User: The target is dicarbonyl and L-xylulose reductase: MIAQGVPGAIVNVSSQASQRALRDHAVYCSTKSALDMLTKVMALELGPHKIRVNTVNPTVVMTDMGRINWSDPQKSAAMINRIPLGKFAEVDDVVNSILFLLSDRSAMTTGSSLVVDGGFLVS
The starting antibody Fv, numbered sequentially along each chain, is: VH: EVQLVESGGVLVKPGGSLKLSCAASGFTFSDSVMSWVRQTPEKRLEWVATILTDEDTTYYTDDVKGRFTVSRDNARNNLFLQMSHLRSEDTGIYYCSRHFFLGSLEFWGRGTTLTVSS VL: DIQMTQSPTSLSVSVGETVTITCRISENFDFSLAWYQQKEGKSPQLLVYAADLLADGVPSRFSGSGSGTQYSLKINSLQSEDFGNYYCQHRHDTSLTFGGGTKVEIK

Co-folded model of the target and the binder:
């Protein structure tokens, strides 16, 4: 898990979405649930200080490590078939969500979890 | 059938240079992350280098940084390891390997033997 | 630096015995551990990936287990073709690290 902060906003980024856990949907959901609870507790405690706290939950992101982890075409195709948007996220897809949650464009958003997974969780 | 065939290993004096090649067939080489792994005379396995499918992104173990360069030719299905400033510790069997899932290495070539000795 | 300790260094066993090889990792927060078999004069071959998944064509007498900092490879009812060297391997970021190896030889 990686926390990203600016004055008045914190975004937790799940780096604990194990690539193996994506294979097992139940393990992925359980890990996400724990981070969602931490986010809500932080938002409750820091809200009086005018600090918003949110989480971004990506699935497979094509960082260098993601490209290594999913380098087998058969494994990647099987995973992509479970993603409604039909592709893995790129780094910029995650960065854009983080920037939104850090910005004043999300001023009334705190305690939330934004899933950047191309629809994997609902599939 | 997946095949990986390494070549170019010879006896070289310390300080010398050598380029290893790996010819790949039986899979879509341009879609595969590739690594070089060496085996020492003591039978230890040591990761050497990785190159991603973009032909530009490379990673090296600390011991070889600045001395070795991994490269690939996706059009001709070849992987290369350019080595310079060779040391006796570089002696071993050099394998090319295709990445599978979570950094595991599913297919390994036959290896090519490099000996660095005075 | 990720430290990997593989034990035992060697085993002397008979056909039909059960073998367990252990790999300890100084830090690990995912299941990126793999096991390899290398028979004399041959290249390594993948046995287990993601800690406990068998590679294609690997006999079911092999199994992997573990999580966190400790992992094991088990060979039930060892066969004559199973003698050789065994290696664990972990990936941390973009770096690969291998265990020191375990030689399994006939008693």
């Amino acid at each position: 898990m990686i926390a990203q902060g600016v004055p008045g906003a914190i975004v937790n980024v799940s780096s604990q979405a194990s690539q193996r856990a994506l294979r097992d949907h139940a393990v992925y959901c359980s890990t996400k649930s724990a981070l969602d609870m931490l986010t809500k507790v932080m938002a409750l405690e820091l809200g009086p200080h005018k600090i918003r706290v949110n989480t971004v939950n990506p699935t497979v992101v094509m960082t260098d490590m993601g490209r290594i982890n999913w380098s087998d075409p058969q494994k990647s195709a099987a995973m992509i078939n479970r993603i409604p948007l039909g592709k893995f996220a790129e780094v910029d897809d995650v960065v854009n969500s983080i920037l939104f949650l850090l910005s004043d464009r999300s001023a009334m958003t705190t305690g939330s979890s934004l899933v950047v997974d191309g629809g994997f969780l609902v599939s | 059938e997946v095949q990986l065939v390494e070549s170019g290993g010879v006896l070289v004096k310390p300080g010398g240079s050598l380029k290893l090649s790996c010819a790949a067939s039986g899979f879509t080489f341009s879609d595969s992350v590739m690594s070089w792994v060496r085996q020492t005379p003591e039978k230890r396995l040591e990761w050497v280098a990785t190159i991603l499918t973009d032909e530009d992104t490379t990673y090296y173990t600390d011991d070889v940084k600045g001395r070795f360069t991994v490269s690939r030719d996706n059009a001709r299905n070849n992987l290369f390891l350019q080595m310079s400033h060779l040391r006796s510790e570089d002696t071993g069997i050099y394998y090319c390997s295709r990445h599978f899932f979570l950094g595991s290495l599913e297919f390994w070539g036959r290896g090519t033997t490099l000996t660095v000795s005075s | 630096d990720i430290q990997m300790t593989q034990s035992p260094t060697s085993l002397s066993v008979s056909v039909g015995e059960t073998v367990t090889i252990t790999c300890r990792i100084s830090e690990n927060f995912d299941f990126s551990l793999a096991w390899y078999q290398q028979k004399e004069g041959k290249s390594p071959q993948l046995l287990v990936y993601a800690a406990d998944l068998l590679a294609d064509g690997v006999p079911s007498r092999f199994s992997g287990s573990g999580s966190g900092t400790q992992y094991s490879l088990k060979i039930n009812s060892l066969q004559s073709e199973d003698f050789g060297n065994y290696y664990c391997q972990h990936r941390h970021d973009t770096s690969l690290t291998f265990g020191g190896g375990t030689k399994v030889e006939i008693k």

Expert: All structures and effects here are predicted, with no input from measured binding data.

User: Heavy-chain Phe100 touches the target's Asp72 and Lys75, heavy-chain Leu102 its Gln19 and Asn69, and light-chain Phe31 its Arg20. Does changing phenylalanine 100 to methionine, leucine 102 to isoleucine and phenylalanine 31 to lysine favour predicted binding or disfavour it?

Expert: It strongly disfavours it, and no reliable pose emerges. Lysine may repel the target's Arg20, but the three mutations can't be separated. The starting design remains the current lead.

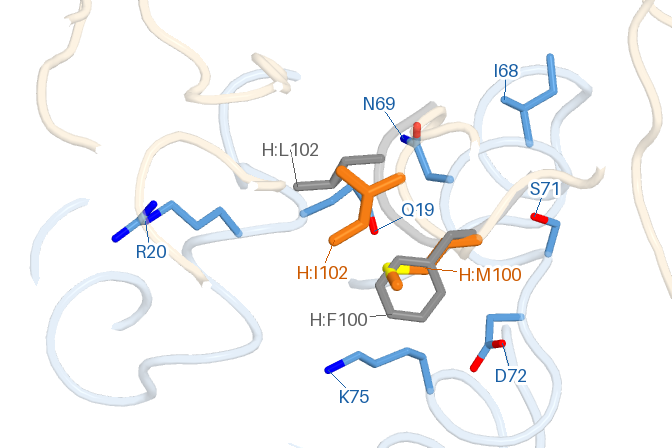
Heavy-chain Ile102 and Met100, overlaid on the earlier pose near target Asn69 and Asp72, with old side chains gray, new ones orange and target residues blue. Here and below, any dashes link polar atoms that lie close in one sampled model; the description keeps to bonds found in a majority of the models.

User: Heavy-chain Phe100 also forms a backbone hydrogen bond with target Asp72. Could phenylalanine 100 to glutamine alone boost binding?

Expert: No, predicted binding falls sharply, with no dependable pose. A flexible polar side chain probably can't replace the ring's broad contact with target Asp72 and Lys75.

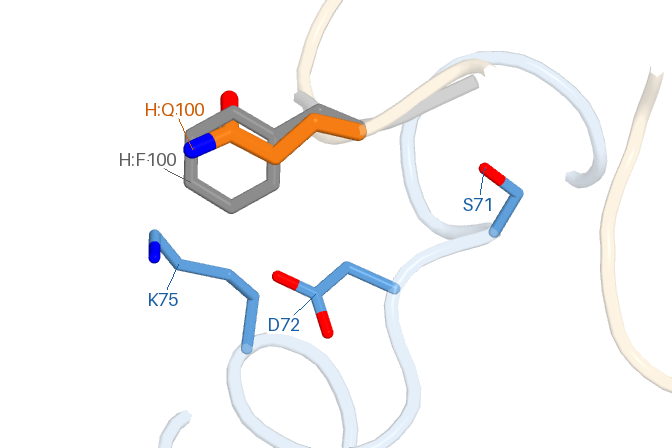
Heavy-chain phenylalanine 100 to glutamine, with target Ser71, Asp72 and Lys75.

User: Light-chain Asp52 only grazes target Arg23. Does aspartate 52 to threonine improve recognition?

Expert: No, predicted recognition is essentially unaffected. Threonine hydrogen-bonds to that arginine, perhaps just offsetting the lost charge attraction. The current lead stays.

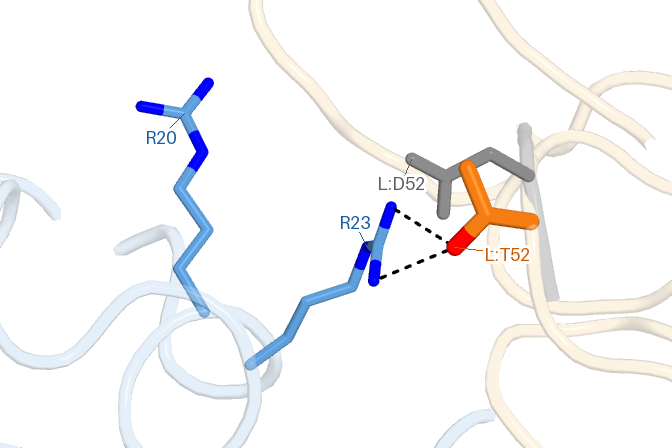
Light-chain aspartate 52 to threonine, with target Arg20 and Arg23.

User: Heavy-chain Gly103 brushes target Ile68 and Asn69. Light-chain Phe31 rests against target Arg20, while light-chain Arg91 contacts target Met65 and hydrogen-bonds to Asn69. What is the verdict on glycine 103 to asparagine, phenylalanine 31 to aspartate and arginine 91 to isoleucine: tighter, looser or the same?

Expert: Looser, by prediction, and the pose is uncertain. Replacing glycine could strain the loop, and isoleucine gives up a hydrogen bond, but neither effect is isolated.

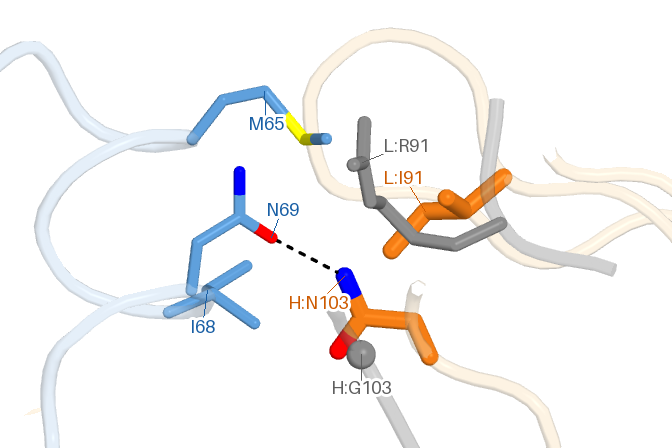
Light-chain Ile91 and heavy-chain Asn103, with target Met65, Ile68 and Asn69.

User: Heavy-chain Phe101 lies against target Trp70 and Lys75, while light-chain Phe31 meets target Arg20 and light-chain Asp52 skims Arg23. With phenylalanine 101 to tyrosine, phenylalanine 31 to leucine and aspartate 52 to tyrosine, does predicted binding drop?

Expert: Yes, steeply. With three mutations and no trustworthy pose, the cause is unclear.

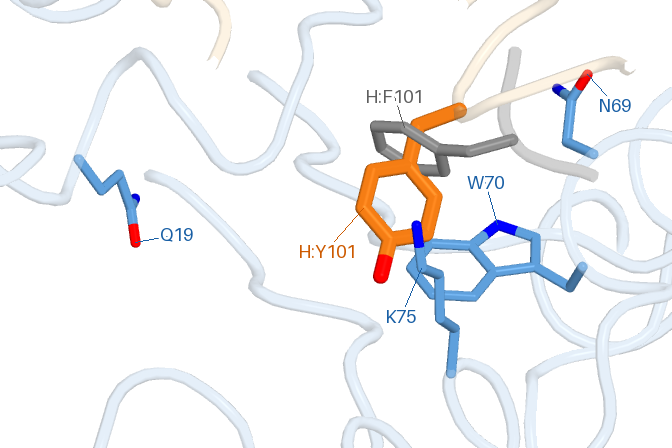
Heavy-chain phenylalanine 101 to tyrosine, with target Gln19, Asn69, Trp70 and Lys75.

User: Heavy-chain Arg98 forms a salt bridge with target Asp72, heavy-chain Leu102 contacts target Gln19 and Asn69, and light-chain Ala50 grazes target Arg23. Is binding stronger or weaker with arginine 98 to glycine, leucine 102 to phenylalanine and alanine 50 to serine?

Expert: It is predicted to be much weaker, without a settled pose. Losing the salt bridge or crowding the leucine's site could each contribute.

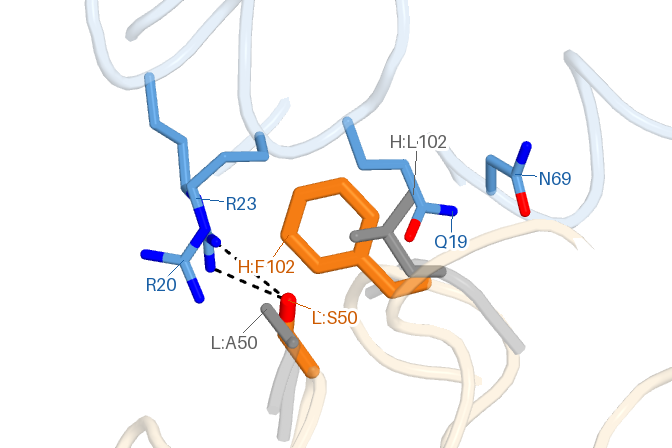
Heavy-chain Phe102 and light-chain Ser50, with target Gln19, Arg20, Arg23 and Asn69.

User: Light-chain Phe31 leans on target Arg20. Does phenylalanine 31 to aspartate, on its own, favour binding or disfavour it?

Expert: It favours predicted binding, and this variant becomes the current lead. Aspartate forms a salt bridge with the arginine, and the backbone of light-chain Gly66 gains a hydrogen bond to it. Charge pairing seems to suit this spot better than a ring. The earlier loss with this mutation therefore probably involved its companions.

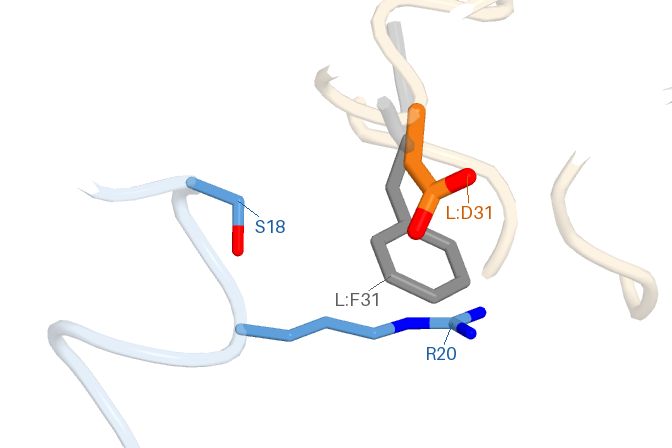
Light-chain phenylalanine 31 to aspartate, with target Ser18 and Arg20.

User: Heavy-chain Phe101 now touches target Gln19, Asn69, Trp70 and Lys75, heavy-chain Gly103 brushes target Ile68 and Asn69, and light-chain Asp31 pairs with target Arg20. Could phenylalanine 101 to leucine, glycine 103 to asparagine and aspartate 31 to tyrosine boost binding?

Expert: No, binding is expected to fall heavily, and no pose is convincing. Tyrosine can't keep the salt bridge, though the heavy-chain mutations may also hurt.

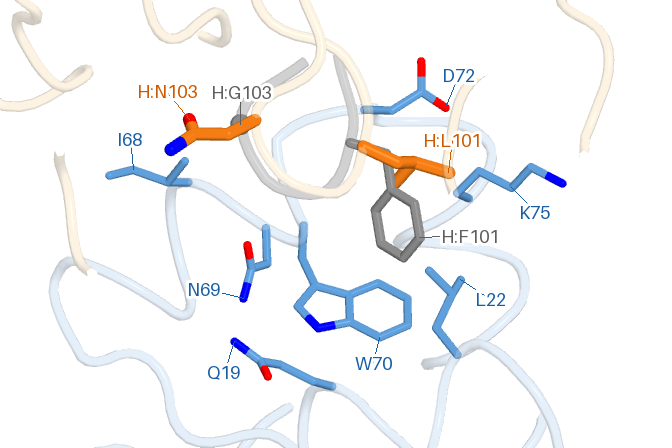
Heavy-chain Leu101 and Asn103, with target Gln19, Asn69, Trp70 and Lys75.

User: Heavy-chain Tyr59 rests on target Asp64 and hydrogen-bonds to it. Does tyrosine 59 to aspartate improve recognition?

Expert: No, predicted recognition worsens greatly, leaving no reliable pose. The mutation removes a ring and a hydrogen-bond donor, and probably sets two negative charges against each other.

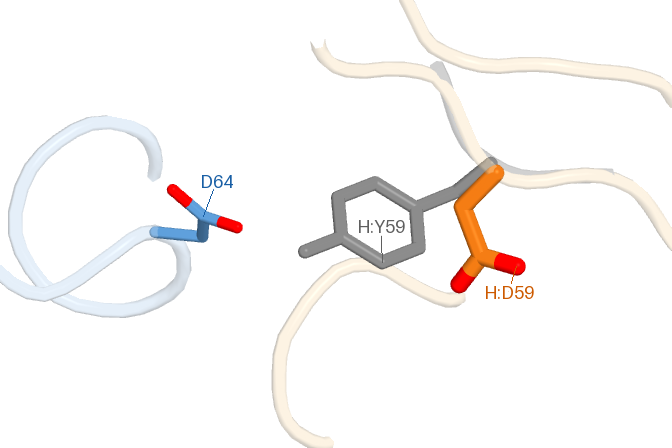
Heavy-chain tyrosine 59 to aspartate, overlaid on the earlier pose, with target Asp64.

User: Heavy-chain Glu106 sits near the like-charged target Asp72. Is binding tighter, looser or the same with glutamate 106 to tyrosine?

Expert: About the same in the model, so the current lead stays. Tyrosine makes no lasting target contact, and the repulsion it removes was perhaps minor.

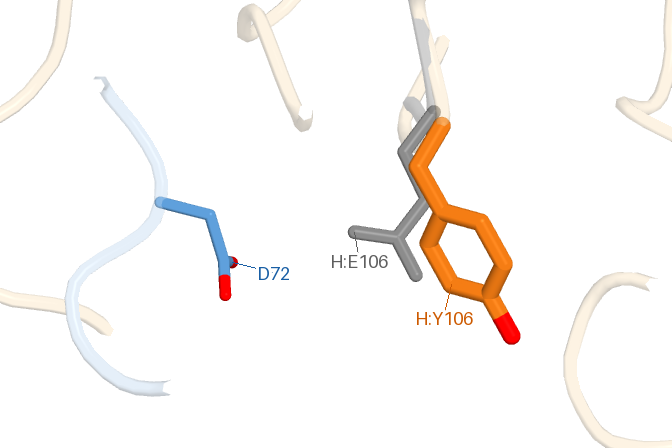
Heavy-chain glutamate 106 to tyrosine, with target Asp72.

User: On the light chain, Asp31 pairs with target Arg20, Ala50 grazes target Gln19, and Asp93 grazes target Met65. With aspartate 31 to arginine, alanine 50 to histidine and aspartate 93 to tryptophan, does predicted binding drop?

Expert: Yes, by a wide margin, and the pose is unresolved. Arginine facing arginine is a plausible cause, as is the added bulk at the other two sites.

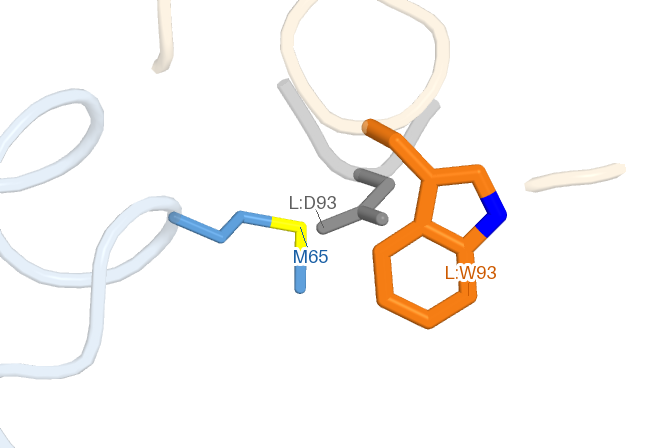
Light-chain aspartate 93 to tryptophan, with target Met65.

User: Heavy-chain Phe101 spans target Gln19, Asn69, Trp70 and Lys75. Is binding stronger or weaker with just phenylalanine 101 to isoleucine?

Expert: Weaker, as modelled. Isoleucine keeps only the Lys75 contact, and light-chain Tyr49 and Arg91 stop packing against target Lys75 and Asn69, respectively. Being hydrophobic seems insufficient here: the ring's reach and flat shape probably matter.

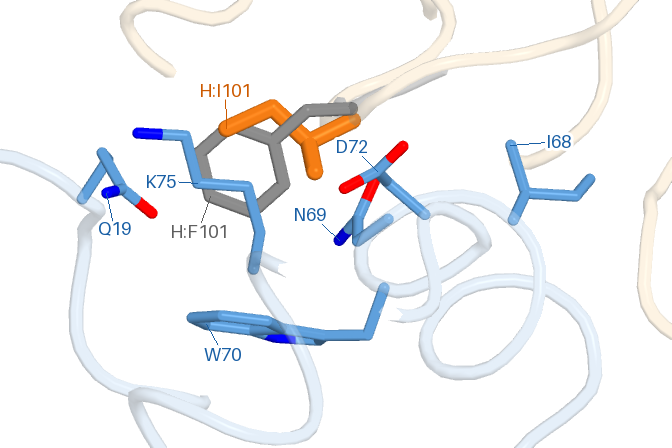
Heavy-chain phenylalanine 101 to isoleucine, with target Gln19, Asn69, Trp70 and Lys75.

User: Heavy-chain Leu52 nestles against target Asp64 and Ile68. Does leucine 52 to tyrosine favour binding or disfavour it?

Expert: It strongly disfavours predicted binding. No dependable pose shows why, though the longer, hydroxyl-tipped side chain may fit poorly among the current lead's neighbouring residues.

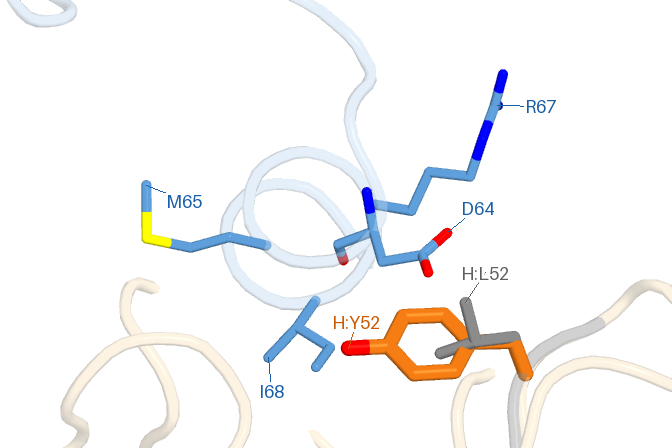
Heavy-chain leucine 52 to tyrosine, overlaid on the earlier pose, with target Asp64 and Ile68.

User: Heavy-chain Thr57 skims target Asp64, heavy-chain Leu102 contacts target Gln19 and shares a backbone hydrogen bond with Asn69, and light-chain Thr94 touches target Asp64 and Ile68. Could threonine 57 to leucine, leucine 102 to isoleucine and threonine 94 to asparagine boost binding?

Expert: No, computed binding declines sharply, with no credible pose. Isoleucine branches close to the backbone and might disturb that hydrogen bond, but it is never tested alone.

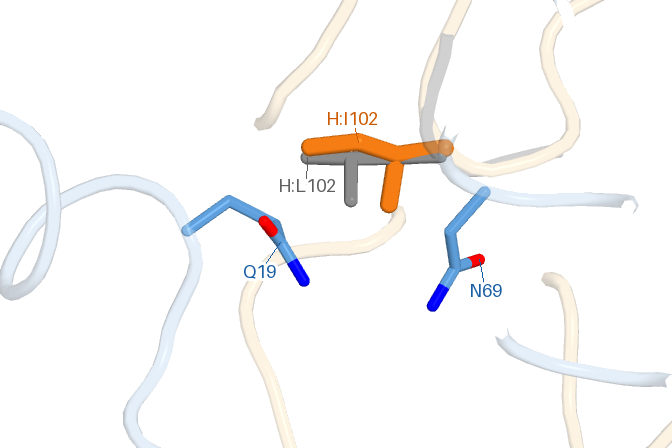
Heavy-chain leucine 102 to isoleucine, with target Gln19 and Asn69.

User: Heavy-chain Ser32 grazes target Ser71, and heavy-chain Val33 contacts target Ile68 and Ser71. Light-chain Arg91 touches target Met65 and hydrogen-bonds to Asn69. Do serine 32 to tyrosine, valine 33 to phenylalanine and arginine 91 to leucine improve recognition?

Expert: Yes, predicted recognition improves, making this the current lead. Tyr32 settles on target Pro73, Phe33 covers target Arg67, Ile68 and Ser71, and Leu91 meets target Met65 and Ile68. Heavy-chain Leu52 loses its contacts, and the backbone hydrogen bond of heavy-chain Phe100 moves from target Asp72 to Ser71. Broader nonpolar packing probably explains the gain, though no single mutation can be credited.

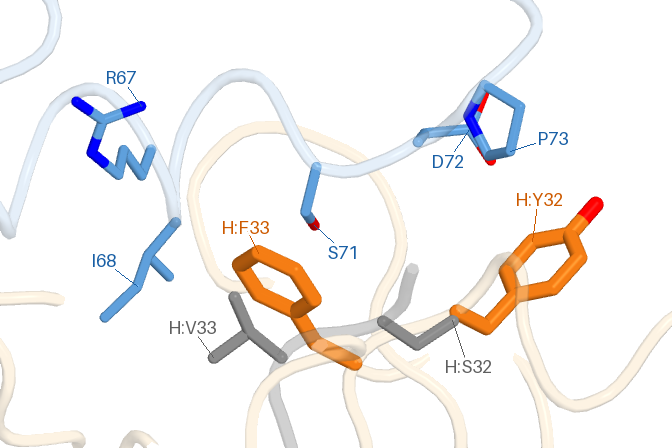
Heavy-chain Phe33 and Tyr32, with target Arg67, Ile68, Ser71 and Pro73.

User: Heavy-chain Asp31 brushes target Ser71 and Pro73, heavy-chain Leu52 now has no stable contact, and light-chain Asp30 skims target Ser18, Gln19, Met65 and Asn69. Is binding tighter, looser or the same with aspartate 31 to lysine, leucine 52 to phenylalanine and aspartate 30 to glycine?

Expert: Predicted binding is about the same, so the current lead stays. Lys31 remains peripheral, Gly30 loses touch, and Phe52 reaches target Arg67 and Ile68, so a ring can fit there in this setting. Light-chain Ser32 gains a hydrogen bond to target Asn69, while light-chain Ala50 loses one to Gln19 and heavy-chain Tyr59 leaves Ile68. These changes may cancel out.

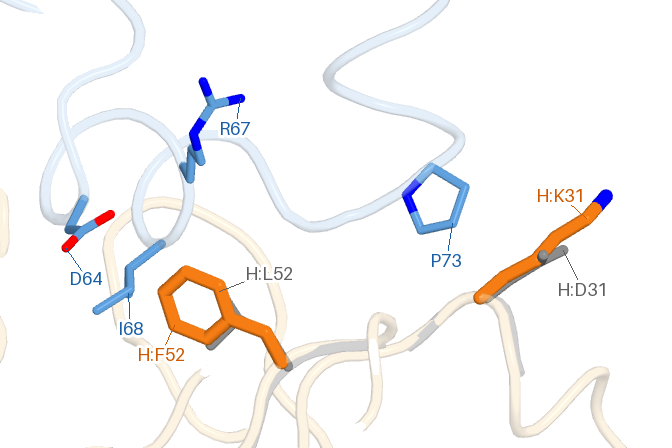
Heavy-chain Phe52 and Lys31, with target Asp64, Arg67, Ile68 and Pro73.

User: Which design is best overall?

Expert: The one carrying heavy-chain Tyr32 and Phe33 with light-chain Asp31 and Leu91: VH: EVQLVESGGVLVKPGGSLKLSCAASGFTFSDYFMSWVRQTPEKRLEWVATILTDEDTTYYTDDVKGRFTVSRDNARNNLFLQMSHLRSEDTGIYYCSRHFFLGSLEFWGRGTTLTVSS VL: DIQMTQSPTSLSVSVGETVTITCRISENFDDSLAWYQQKEGKSPQLLVYAADLLADGVPSRFSGSGSGTQYSLKINSLQSEDFGNYYCQHLHDTSLTFGGGTKVEIK
It is predicted to bind far better than the start, with moderate confidence in the interface.

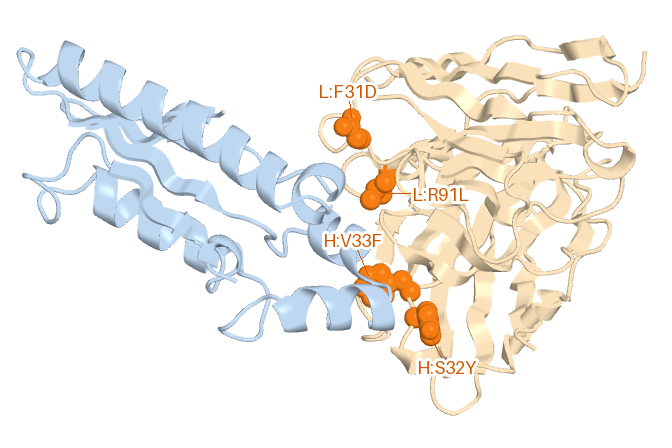
The final complex, with the target pale blue, the binder pale orange and mutated side chains as orange spheres.

User: What does this target want from a binder?

Expert: The predictions favour aromatic and nonpolar cover along the target's helical stretches from Asp64 to Lys75. Single mutations support keeping heavy-chain Phe100 against target Asp72 and Lys75, heavy-chain Phe101 against Trp70 and its neighbours, and heavy-chain Tyr59 as a hydrogen-bond donor to Asp64. Heavy-chain Tyr32 and Phe33 with light-chain Leu91 are favoured as a set, covering target Pro73, Ile68 and Met65. Heavy-chain Leu102 is worth retaining, though it is only replaced in combinations.

Target Arg20 and Arg23 suit acidic partners. Light-chain Asp31 pairs with the first, and light-chain Asp52 pairs with both in the final model, although threonine is tolerated there earlier.

The predictions argue against glutamine at heavy-chain 100, isoleucine at heavy-chain 101, an acid at heavy-chain 59 and, at least beside Val33, tyrosine at heavy-chain 52. More tentatively, they discourage a positive charge at light-chain 31, facing target Arg20.